Mutations in an antibody Fv modelled against an ArnR1-like winged helix-turn-helix domain

The binder covers a surface formed by the target's N-terminal helix, a later helix bearing tyrosines and basic residues, and the adjoining strands and loops. The target is an ArnR1-like winged helix-turn-helix domain-containing protein from unclassified Thermoplasmatales, and the sequence may represent one domain of it. All structures and binding effects described here are computed predictions, and none has been measured.

Target sequence: MNNQKLIDTYAKEVKKYMRQNRLNFIRNNERVRNKLGINRKQLSYALQYLNKTGFLEPWNHKIYQKAHSQN

Starting Fv: VH: EVQLQQSGAELVKAGASVKLSCPASGLTSTDYLDHWVKQRPEQGLEWIGRIYPKNGKTKFDPKFQGKATITADTSSNTAYLQLSSLTSEDTAVYYCAREKPTLQSYWGQGTTLTVSS VL: DIQMTQSSSSFSVSLGDRVTITCKATEDIDGFVAWYQQKPGSAPRLLISGFFDLQTGVPSRFSGSGSGKDYTLSITSLQTEDVATYYCQQGYFAPETFGGGTKLEIK

The two are predicted to dock like this:
């Protein structure tokens, strides 16, 4: 399967999840993985993609926050 | 197939500035990151920074803050590296690399910069 | 900043050897390591991307492994074309730092 398309899909689902629940922070934990229906590696890819593209930024050890300049 | 064809070698005087270009072809996605990497003669690889061209956001290694500026022009599918206040320490080969969300990357052939006194 | 340490700067190797190159990060990088091959006068070639994904056109004798802070590149049955310098790079934190390189030389 094309991993790139899957990561794009998961990144969109993470954004949607954070928006719908009004979250400013997220981490790769079991609750988030269960809610999104994805495994640890898939969520790691999505979070790192959102970090590198500037939607998220590191807060502390493996916790990400929404970047201040996001509209 | 993504291909990065970097601009040609540069010979530039100390104290000046230079702007290196990295035009890409064969693009199949609009979501990518462009990186710049420095390699001094017979030395290792140093990450300079990256840009997300879609929104213009950049990140730099702190040691290149004030030295390097990274920009992109999405209409020409080209990334740029500008280096200011050149010294002999800036003599190096500069690579651009394009990264997909899957962390796969494609590299340019490198541009040799020589800084003369 | 994350430092990436390649403990050996060079190895003397023989054709057919199994070669293991190691890279240690100062922080847990969660499998976000890439491995590159570079020959003199050429750009780095991506061999293995994050989560040990072997790149198209790279021989199957190359593989990556590791977790946490400790990562390895393995080459089974070394060939003459494998003589090169090898770099690791972490992509988890900016700056996305490289290791210092490990040069393979034929005995």
């Amino acid at each position: 399967m094309n991993n790139q398309k899957l990561i794009d899909t998961y990144a969109k689902e993470v954004k949607k999840y954070m928006r719908q629940n009004r979250l400013n922070f997220i981490r790769n934990n079991e609750r988030v993985r269960n809610k999104l229906g994805i495994n640890r590696k898939q969520l790691s890819y999505a979070l790192q993609y959102l970090n590198k593209t500037g939607f998220l930024e590191p807060w502390n050890h493996k916790i990400y926050q929404k970047a201040h300049s996001q509209n | 197939e993504v291909q990065l064809q970097q601009s040609g070698a540069e010979l530039v005087k100390a104290g000046a500035s230079v702007k290196l270009s990295c035009p890409a072809s064969g693009l199949t996605s609009t979501d990518y990151l462009d990186h710049w990497v420095k390699q001094r003669p017979e030395q290792g690889l140093e990450w300079i920074g990256r840009i997300y061209p879609k929104n213009g956001k950049t990140k730099f290694d702190p040691k290149f803050q004030g030295k390097a500026t990274i920009t992109a022009d999405t209409s020409s599918n080209t990334a740029y590296l500008q280096l200011s206040s050149l010294t002999s320490e800036d003599t190096a080969v500069y690579y651009c690399a394009r990264e997909k969300p899957t962390l796969q990357s494609y590299w340019g052939q490198g541009t040799t910069l020589t800084v003369s006194s | 900043d994350i430092q990436m340490t390649q403990s050996s700067s060079s190895f003397s190797v023989s054709l057919g050897d199994r070669v293991t190159i190691t890279c240690k990060a100062t922080e847990d990088i969660d499998g976000f390591v890439a491995w590159y091959q570079q020959k003199p006068g050429s750009a780095p070639r991506l061999l293995i991307s994050g989560f040990f994904d072997l790149q198209t056109g790279v021989p199957s004798r190359f593989s990556g492994s590791g977790s946490g802070k400790d990562y390895t590149l393995s080459i089974t049955s070394l060939q003459t074309e494998d003589v090169a310098t090898y770099y690791c790079q972490q992509g988890y934190f900016a700056p996305e730092t490289f290791g210092g390189g490990t040069k393979l030389e034929i005995k």

Residues are numbered sequentially along each chain, without a standard antibody scheme. At the start, heavy-chain residues meet target Asn3, Gln4, Tyr49 and Lys52 to Gly54, while light-chain residues meet target Arg40, Lys41, Ser44, Tyr45, Gln48, Lys52 and Lys62. Each round is compared with the working design, the best one so far.

Round 1 introduces heavy-chain K100N in CDR-H3, which ranks better. The lysine only grazes target Gln4, whereas the asparagine rests against target Ile7. Target Tyr49 gains hydrogen bonds from the backbones of heavy-chain Asp31 and Tyr32, although the salt bridge from light-chain Asp28 to target Lys62 is among the contacts lost. A shorter, neutral amide may let the heavy-chain loops settle more closely. K100N enters the working design.

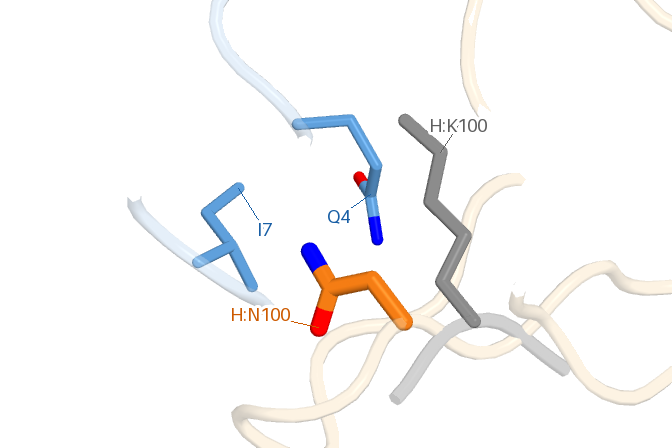
Heavy-chain K100N near target Gln4 and Ile7, with the old side chain gray, the new one orange and target residues blue. Each close-up shows one of several predicted models, with close polar atoms joined by dashes; some don't hold up in repeat predictions, and the text doesn't count them.

In round 2, heavy-chain D31R/N100S gives a predicted loss. Arg31 in CDR-H1 forms a salt bridge with target Asp8, but Ser100 no longer reaches target Ile7, and the backbone hydrogen bonds to target Tyr49 disappear. The new charge pair apparently does not make up for these losses. The mutations are dropped.

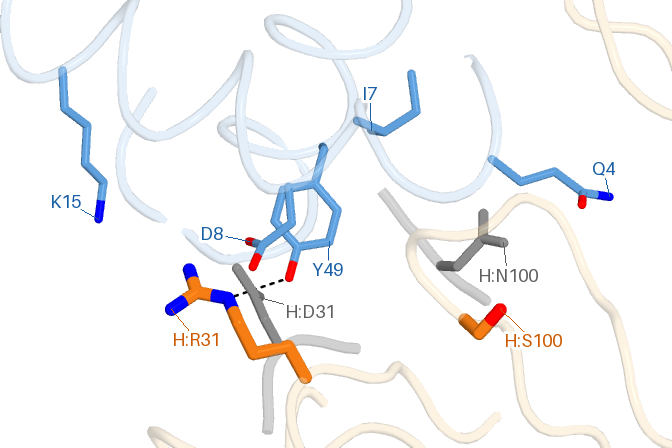
Heavy-chain D31R/N100S with target Gln4, Ile7, Asp8 and Tyr49.

Round 3 combines heavy-chain Y32F with light-chain F32L/S49G and ranks about the same. Heavy-chain Phe32 lacks the tyrosine's backbone bond to target Tyr49. Light-chain Leu32 in CDR-L1 keeps target Gln48 but loses Ser44, and framework Gly49 gives up a marginal contact with target Tyr45. New heavy-chain contacts with target Asn3, Gln4 and Gly54 may compensate. The working design is unchanged.

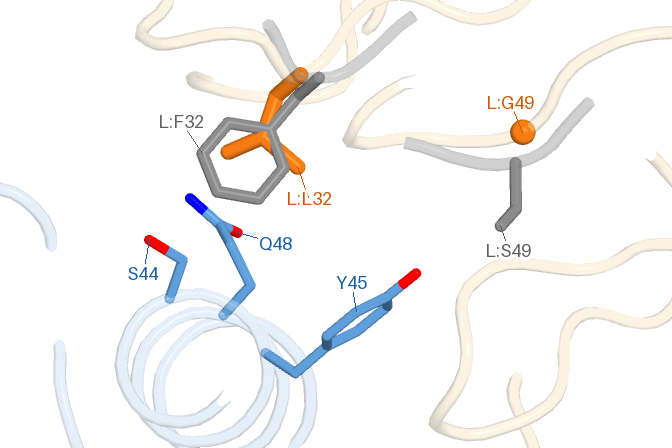
Light-chain F32L/S49G with target Ser44, Tyr45 and Gln48.

Heavy-chain L27H/R50Y/L103Y, in round 4, is predicted to diminish binding. Position 27 makes no lasting target contact in either form, and Tyr50 in CDR-H2 adds a hydrogen bond to the backbone of target Lys52. However, Leu103 in CDR-H3 lies against target Tyr45, Gln48, Tyr49 and Lys52, while Tyr103 retains only Tyr45. The ring may be too bulky for this spot, though its effect is not isolated. The set is discarded.

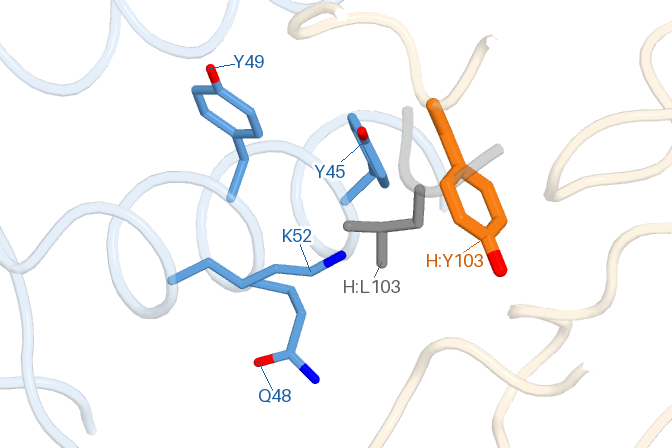
Heavy-chain L103Y with target Tyr45, Gln48, Tyr49 and Lys52.

Round 5 tests light-chain G91S in CDR-L3, and it ranks worse. The backbone hydrogen bond to target Gln48 survives, but heavy-chain Thr102 loses target Tyr45 and heavy-chain Leu103 loses Gln48. Even a small side chain here may crowd the neighbouring CDR-H3, so the glycine stays.

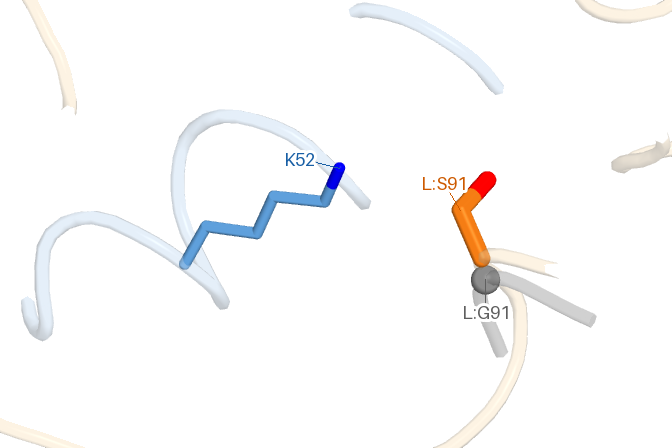
Light-chain G91S near target Lys52.

A predicted loss follows from heavy-chain L33I/N55G with light-chain S49G in round 6. Leu33 in CDR-H1 touches target Tyr49 and Lys52, whereas the beta-branched isoleucine reaches only Lys52. Gly55 in CDR-H2 lacks the amide that bonds to the backbone of target Thr53. Since S49G also occurs in the neutral round 3, the heavy-chain mutations are the likelier causes. None is kept.

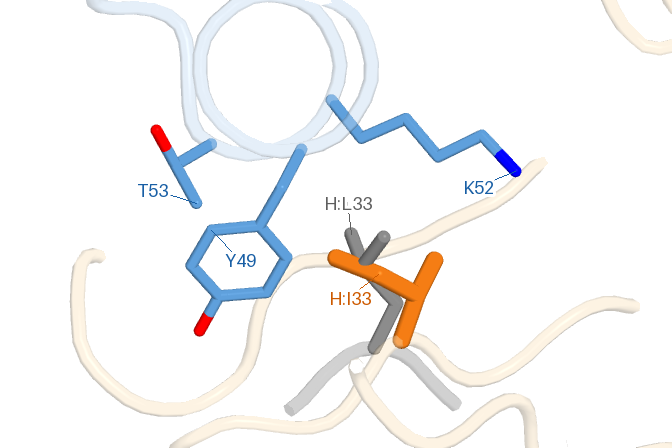
Heavy-chain L33I with target Tyr49, Lys52 and Thr53.

In round 7, heavy-chain N100S/P101G ranks worse. In the working design, Asn100 touches target Ile7, and Pro101 lies against target Ile7, Asp8 and Tyr49. The variant cannot be placed reliably on the target, so its contacts are unknown. Trimming both side chains plausibly removes contact surface and loosens CDR-H3, and the pair is set aside.

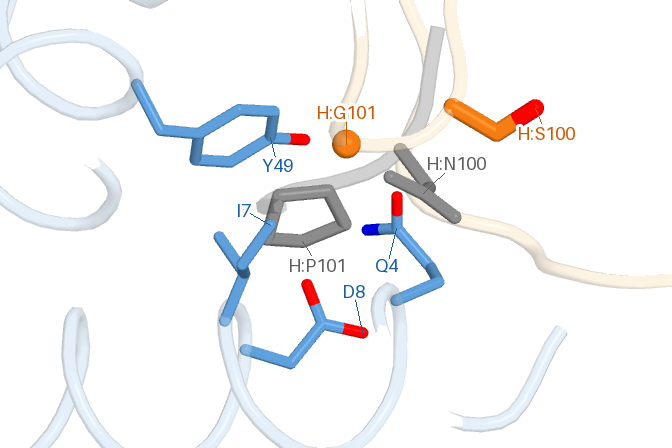
Heavy-chain N100S/P101G with target Gln4, Ile7, Asp8 and Tyr49.

Round 8 makes heavy-chain S29L in CDR-H1, a predicted loss. The serine touches target Gln4, while the leucine finds no stable partner. Nearby Asp31 also loses a hydrogen bond and close contact with target Tyr49, which suggests that the larger, hydrophobic residue disturbs the loop. Ser29 remains.

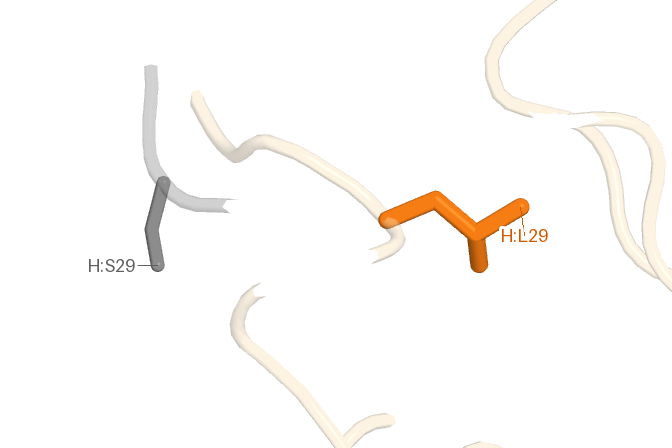
Heavy-chain S29L, with the old binder laid onto the new pose and no target residue close enough to be drawn.

Light-chain D53E/F93M leaves the ranking essentially unchanged in round 9. Glu53 in CDR-L2 preserves the salt bridge to target Lys41 but loses the aspartate's hydrogen bond to target Tyr45. In CDR-L3, Met93 trades the phenylalanine's contact with target Pro58 for a faint one with Gln48. Keeping the negative charge may be what matters most at position 53. Neither mutation is adopted.

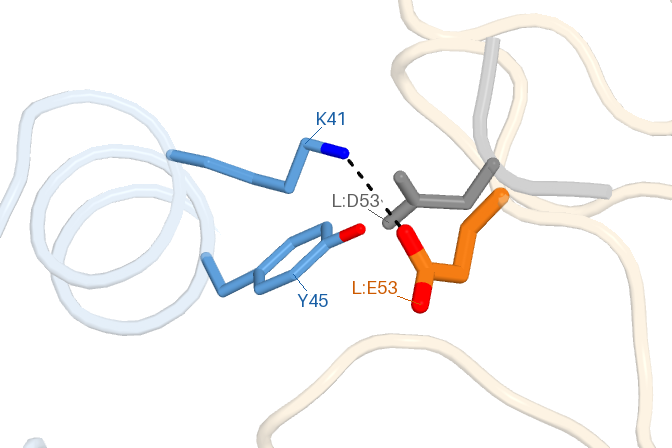
Light-chain D53E with target Lys41 and Tyr45.

Round 10 introduces heavy-chain Y52T, which ranks far worse. The CDR-H2 tyrosine rests against target Thr53, and with threonine no dependable binding arrangement emerges. The broad ring probably supports this edge of the interface in a way that a short side chain cannot. Tyr52 is retained.

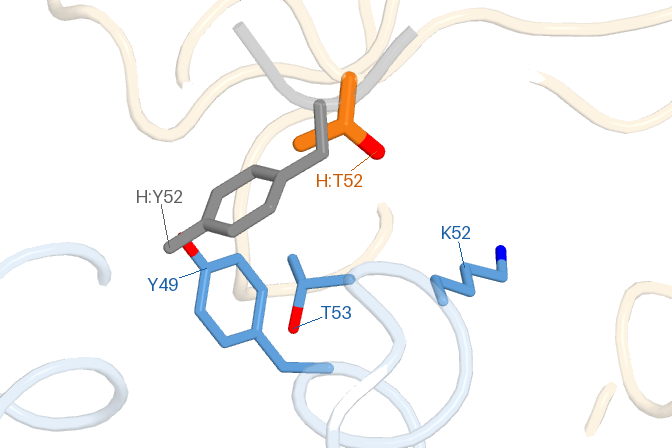
Heavy-chain Y52T with target Tyr49, Lys52 and Thr53.

In round 11, heavy-chain L33W/P101G/T102M produces a large predicted loss. The original residues together cover target Ile7, Asp8, Tyr45, Tyr49 and Lys52, and the variant's placement is too uncertain to read. Tryptophan may overfill the space beside target Tyr49 and Lys52, and P101G again accompanies an uncertain pose, but the effects cannot be separated. The working design stands.

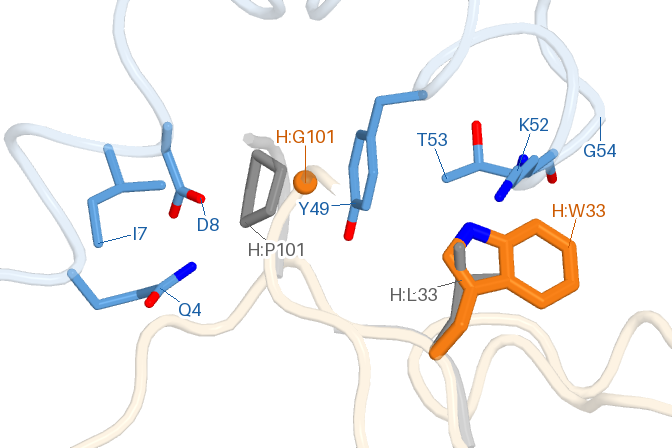
Heavy-chain L33W/P101G, laid onto the earlier design's pose, with target Ile7, Asp8, Tyr49 and Lys52.

Round 12 pairs heavy-chain T102M with light-chain F93Y and is predicted to boost binding. Met102 in CDR-H3 touches target Ile7 and Tyr45, as the threonine does, while Tyr93 sits more loosely against target Pro58 than the phenylalanine. The contacts do not explain the gain, although a flexible, nonpolar methionine could suit those two hydrophobic partners. Both mutations are carried forward.

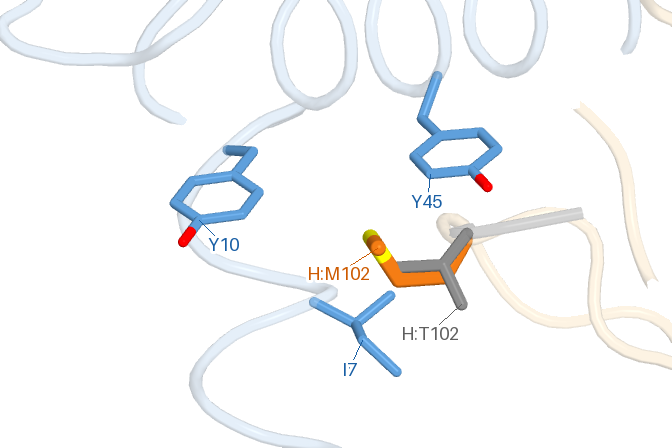
Heavy-chain T102M with target Ile7, Tyr10 and Tyr45.

Heavy-chain P101A ranks worse in round 13. Alanine keeps the proline's contacts with target Ile7 and Tyr49, so lost partners do not account for the result. Proline's rigidity may help this loop conformation, and the working design keeps it.

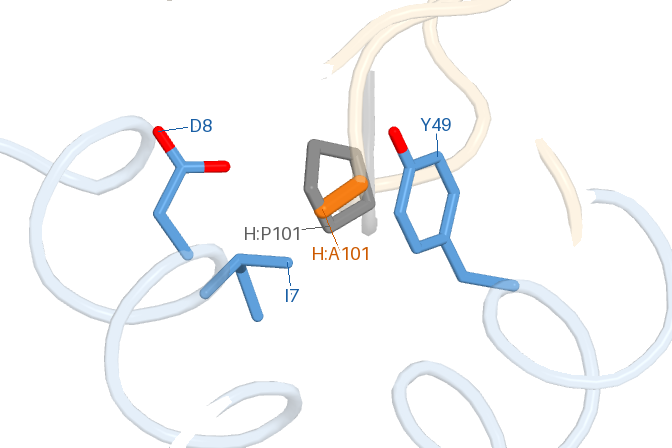
Heavy-chain P101A with target Ile7, Asp8 and Tyr49.

Round 14, heavy-chain D31E/N100T, brings a predicted loss. Glu31 still hydrogen-bonds to target Tyr49, but its backbone bond moves to target Gln4 and its charge lies close to the like charge of target Asp8. Thr100 exchanges faint contacts with target Ile7 and Tyr49 for one with Gln4. Heavy-chain Leu33 and Leu103 both lose target Tyr49, which may contribute. The pair is not kept.

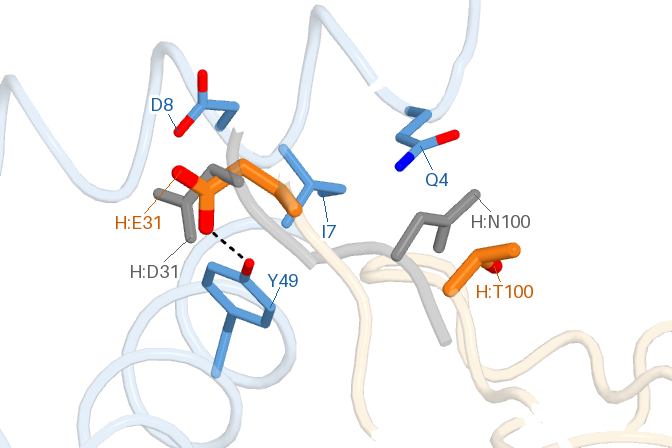
Heavy-chain D31E/N100T with target Gln4, Ile7, Asp8 and Tyr49.

In round 15, heavy-chain L27M/N55D/E99D ranks far worse. Position 27 remains out of contact, and Asp55 cannot donate the asparagine's hydrogen bond to the backbone of target Thr53. Asp99 in CDR-H3 keeps the salt bridge to target Lys52 but loses the longer glutamate's close packing against it. Either conservative-looking change could be costly, and the set is dropped.

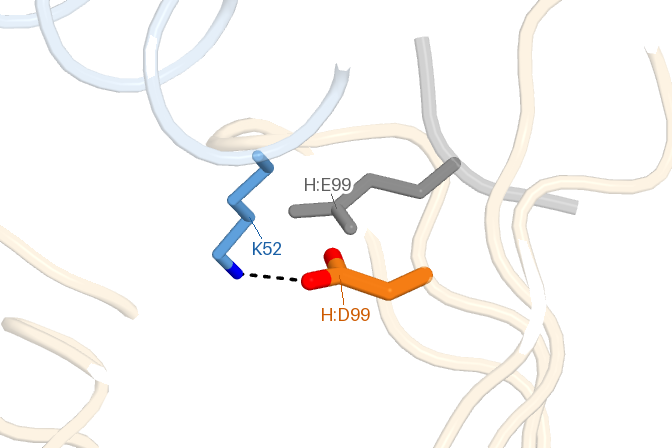
Heavy-chain E99D with target Lys52.

Round 16 combines heavy-chain P101A/L103T with light-chain G31V and gives a predicted gain. The pose shifts. Ala101 leaves target Ile7 and Tyr49 for Asn3 and Gln4, making a backbone hydrogen bond to Gln4. Thr103 gives up the leucine's contacts with target Tyr45, Gln48 and Tyr49, and heavy-chain Met102 now covers these residues. Light-chain position 31 in CDR-L1 has no steady target contact before or after. Because P101A alone ranks worse, the gain seems to depend on its companions, perhaps with the smaller Thr103 making room for Met102. All three mutations are kept.

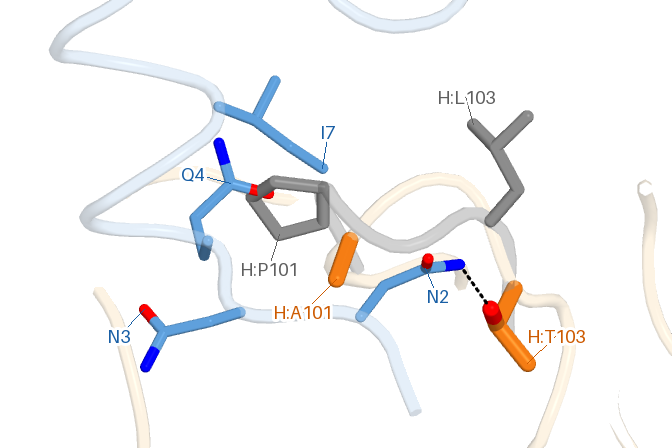
Heavy-chain P101A/L103T, with the old binder laid onto the new pose, near target Asn2, Asn3, Gln4 and Ile7.

This is the best design overall, carrying heavy-chain K100N/P101A/T102M/L103T and light-chain G31V/F93Y. It ranks far better than the start, and its predicted interface is of moderate confidence.

Final Fv: VH: EVQLQQSGAELVKAGASVKLSCPASGLTSTDYLDHWVKQRPEQGLEWIGRIYPKNGKTKFDPKFQGKATITADTSSNTAYLQLSSLTSEDTAVYYCARENAMTQSYWGQGTTLTVSS VL: DIQMTQSSSSFSVSLGDRVTITCKATEDIDVFVAWYQQKPGSAPRLLISGFFDLQTGVPSRFSGSGSGKDYTLSITSLQTEDVATYYCQQGYYAPETFGGGTKLEIK

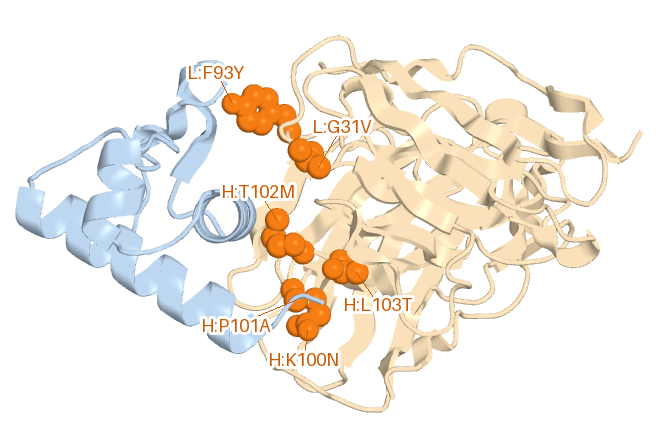
The final complex, with the target pale blue, the binder pale orange and side chains that differ from the start as orange spheres.

Against this target, the predictions favor a flexible nonpolar side chain across target Tyr45, Gln48 and Tyr49, supplied first by heavy-chain Leu103 and finally by Met102. Target Lys52 is held by heavy-chain Leu33 and by the acids of heavy-chain Glu99 and light-chain Glu96. Target Thr53 suits an aromatic ring at heavy-chain 52 and a hydrogen-bond donor at 55, while heavy-chain Asp31 bonds to target Tyr49 and asparagine is the favored residue tried at heavy-chain 100. In the final model, light-chain Asp30, Asp53 and Asp28 pair with target Arg40, Lys41 and Lys62, light-chain Phe32 and Phe51 cover target Ser44 and Tyr45, and light-chain Tyr93 touches target Pro58, although none of these is tested alone.

The predictions disfavor shrinking heavy-chain Tyr52 to threonine, leucine at heavy-chain 29 and serine in place of light-chain Gly91. On the weaker evidence of combined mutations, they also argue against large rings at heavy-chain 33 or 103, glycine at 101, a shortened acid at 99 and loss of the donor at 55. They favor choosing CDR-H3 residues together, since alanine at heavy-chain 101 is a predicted loss alone yet belongs to the best design.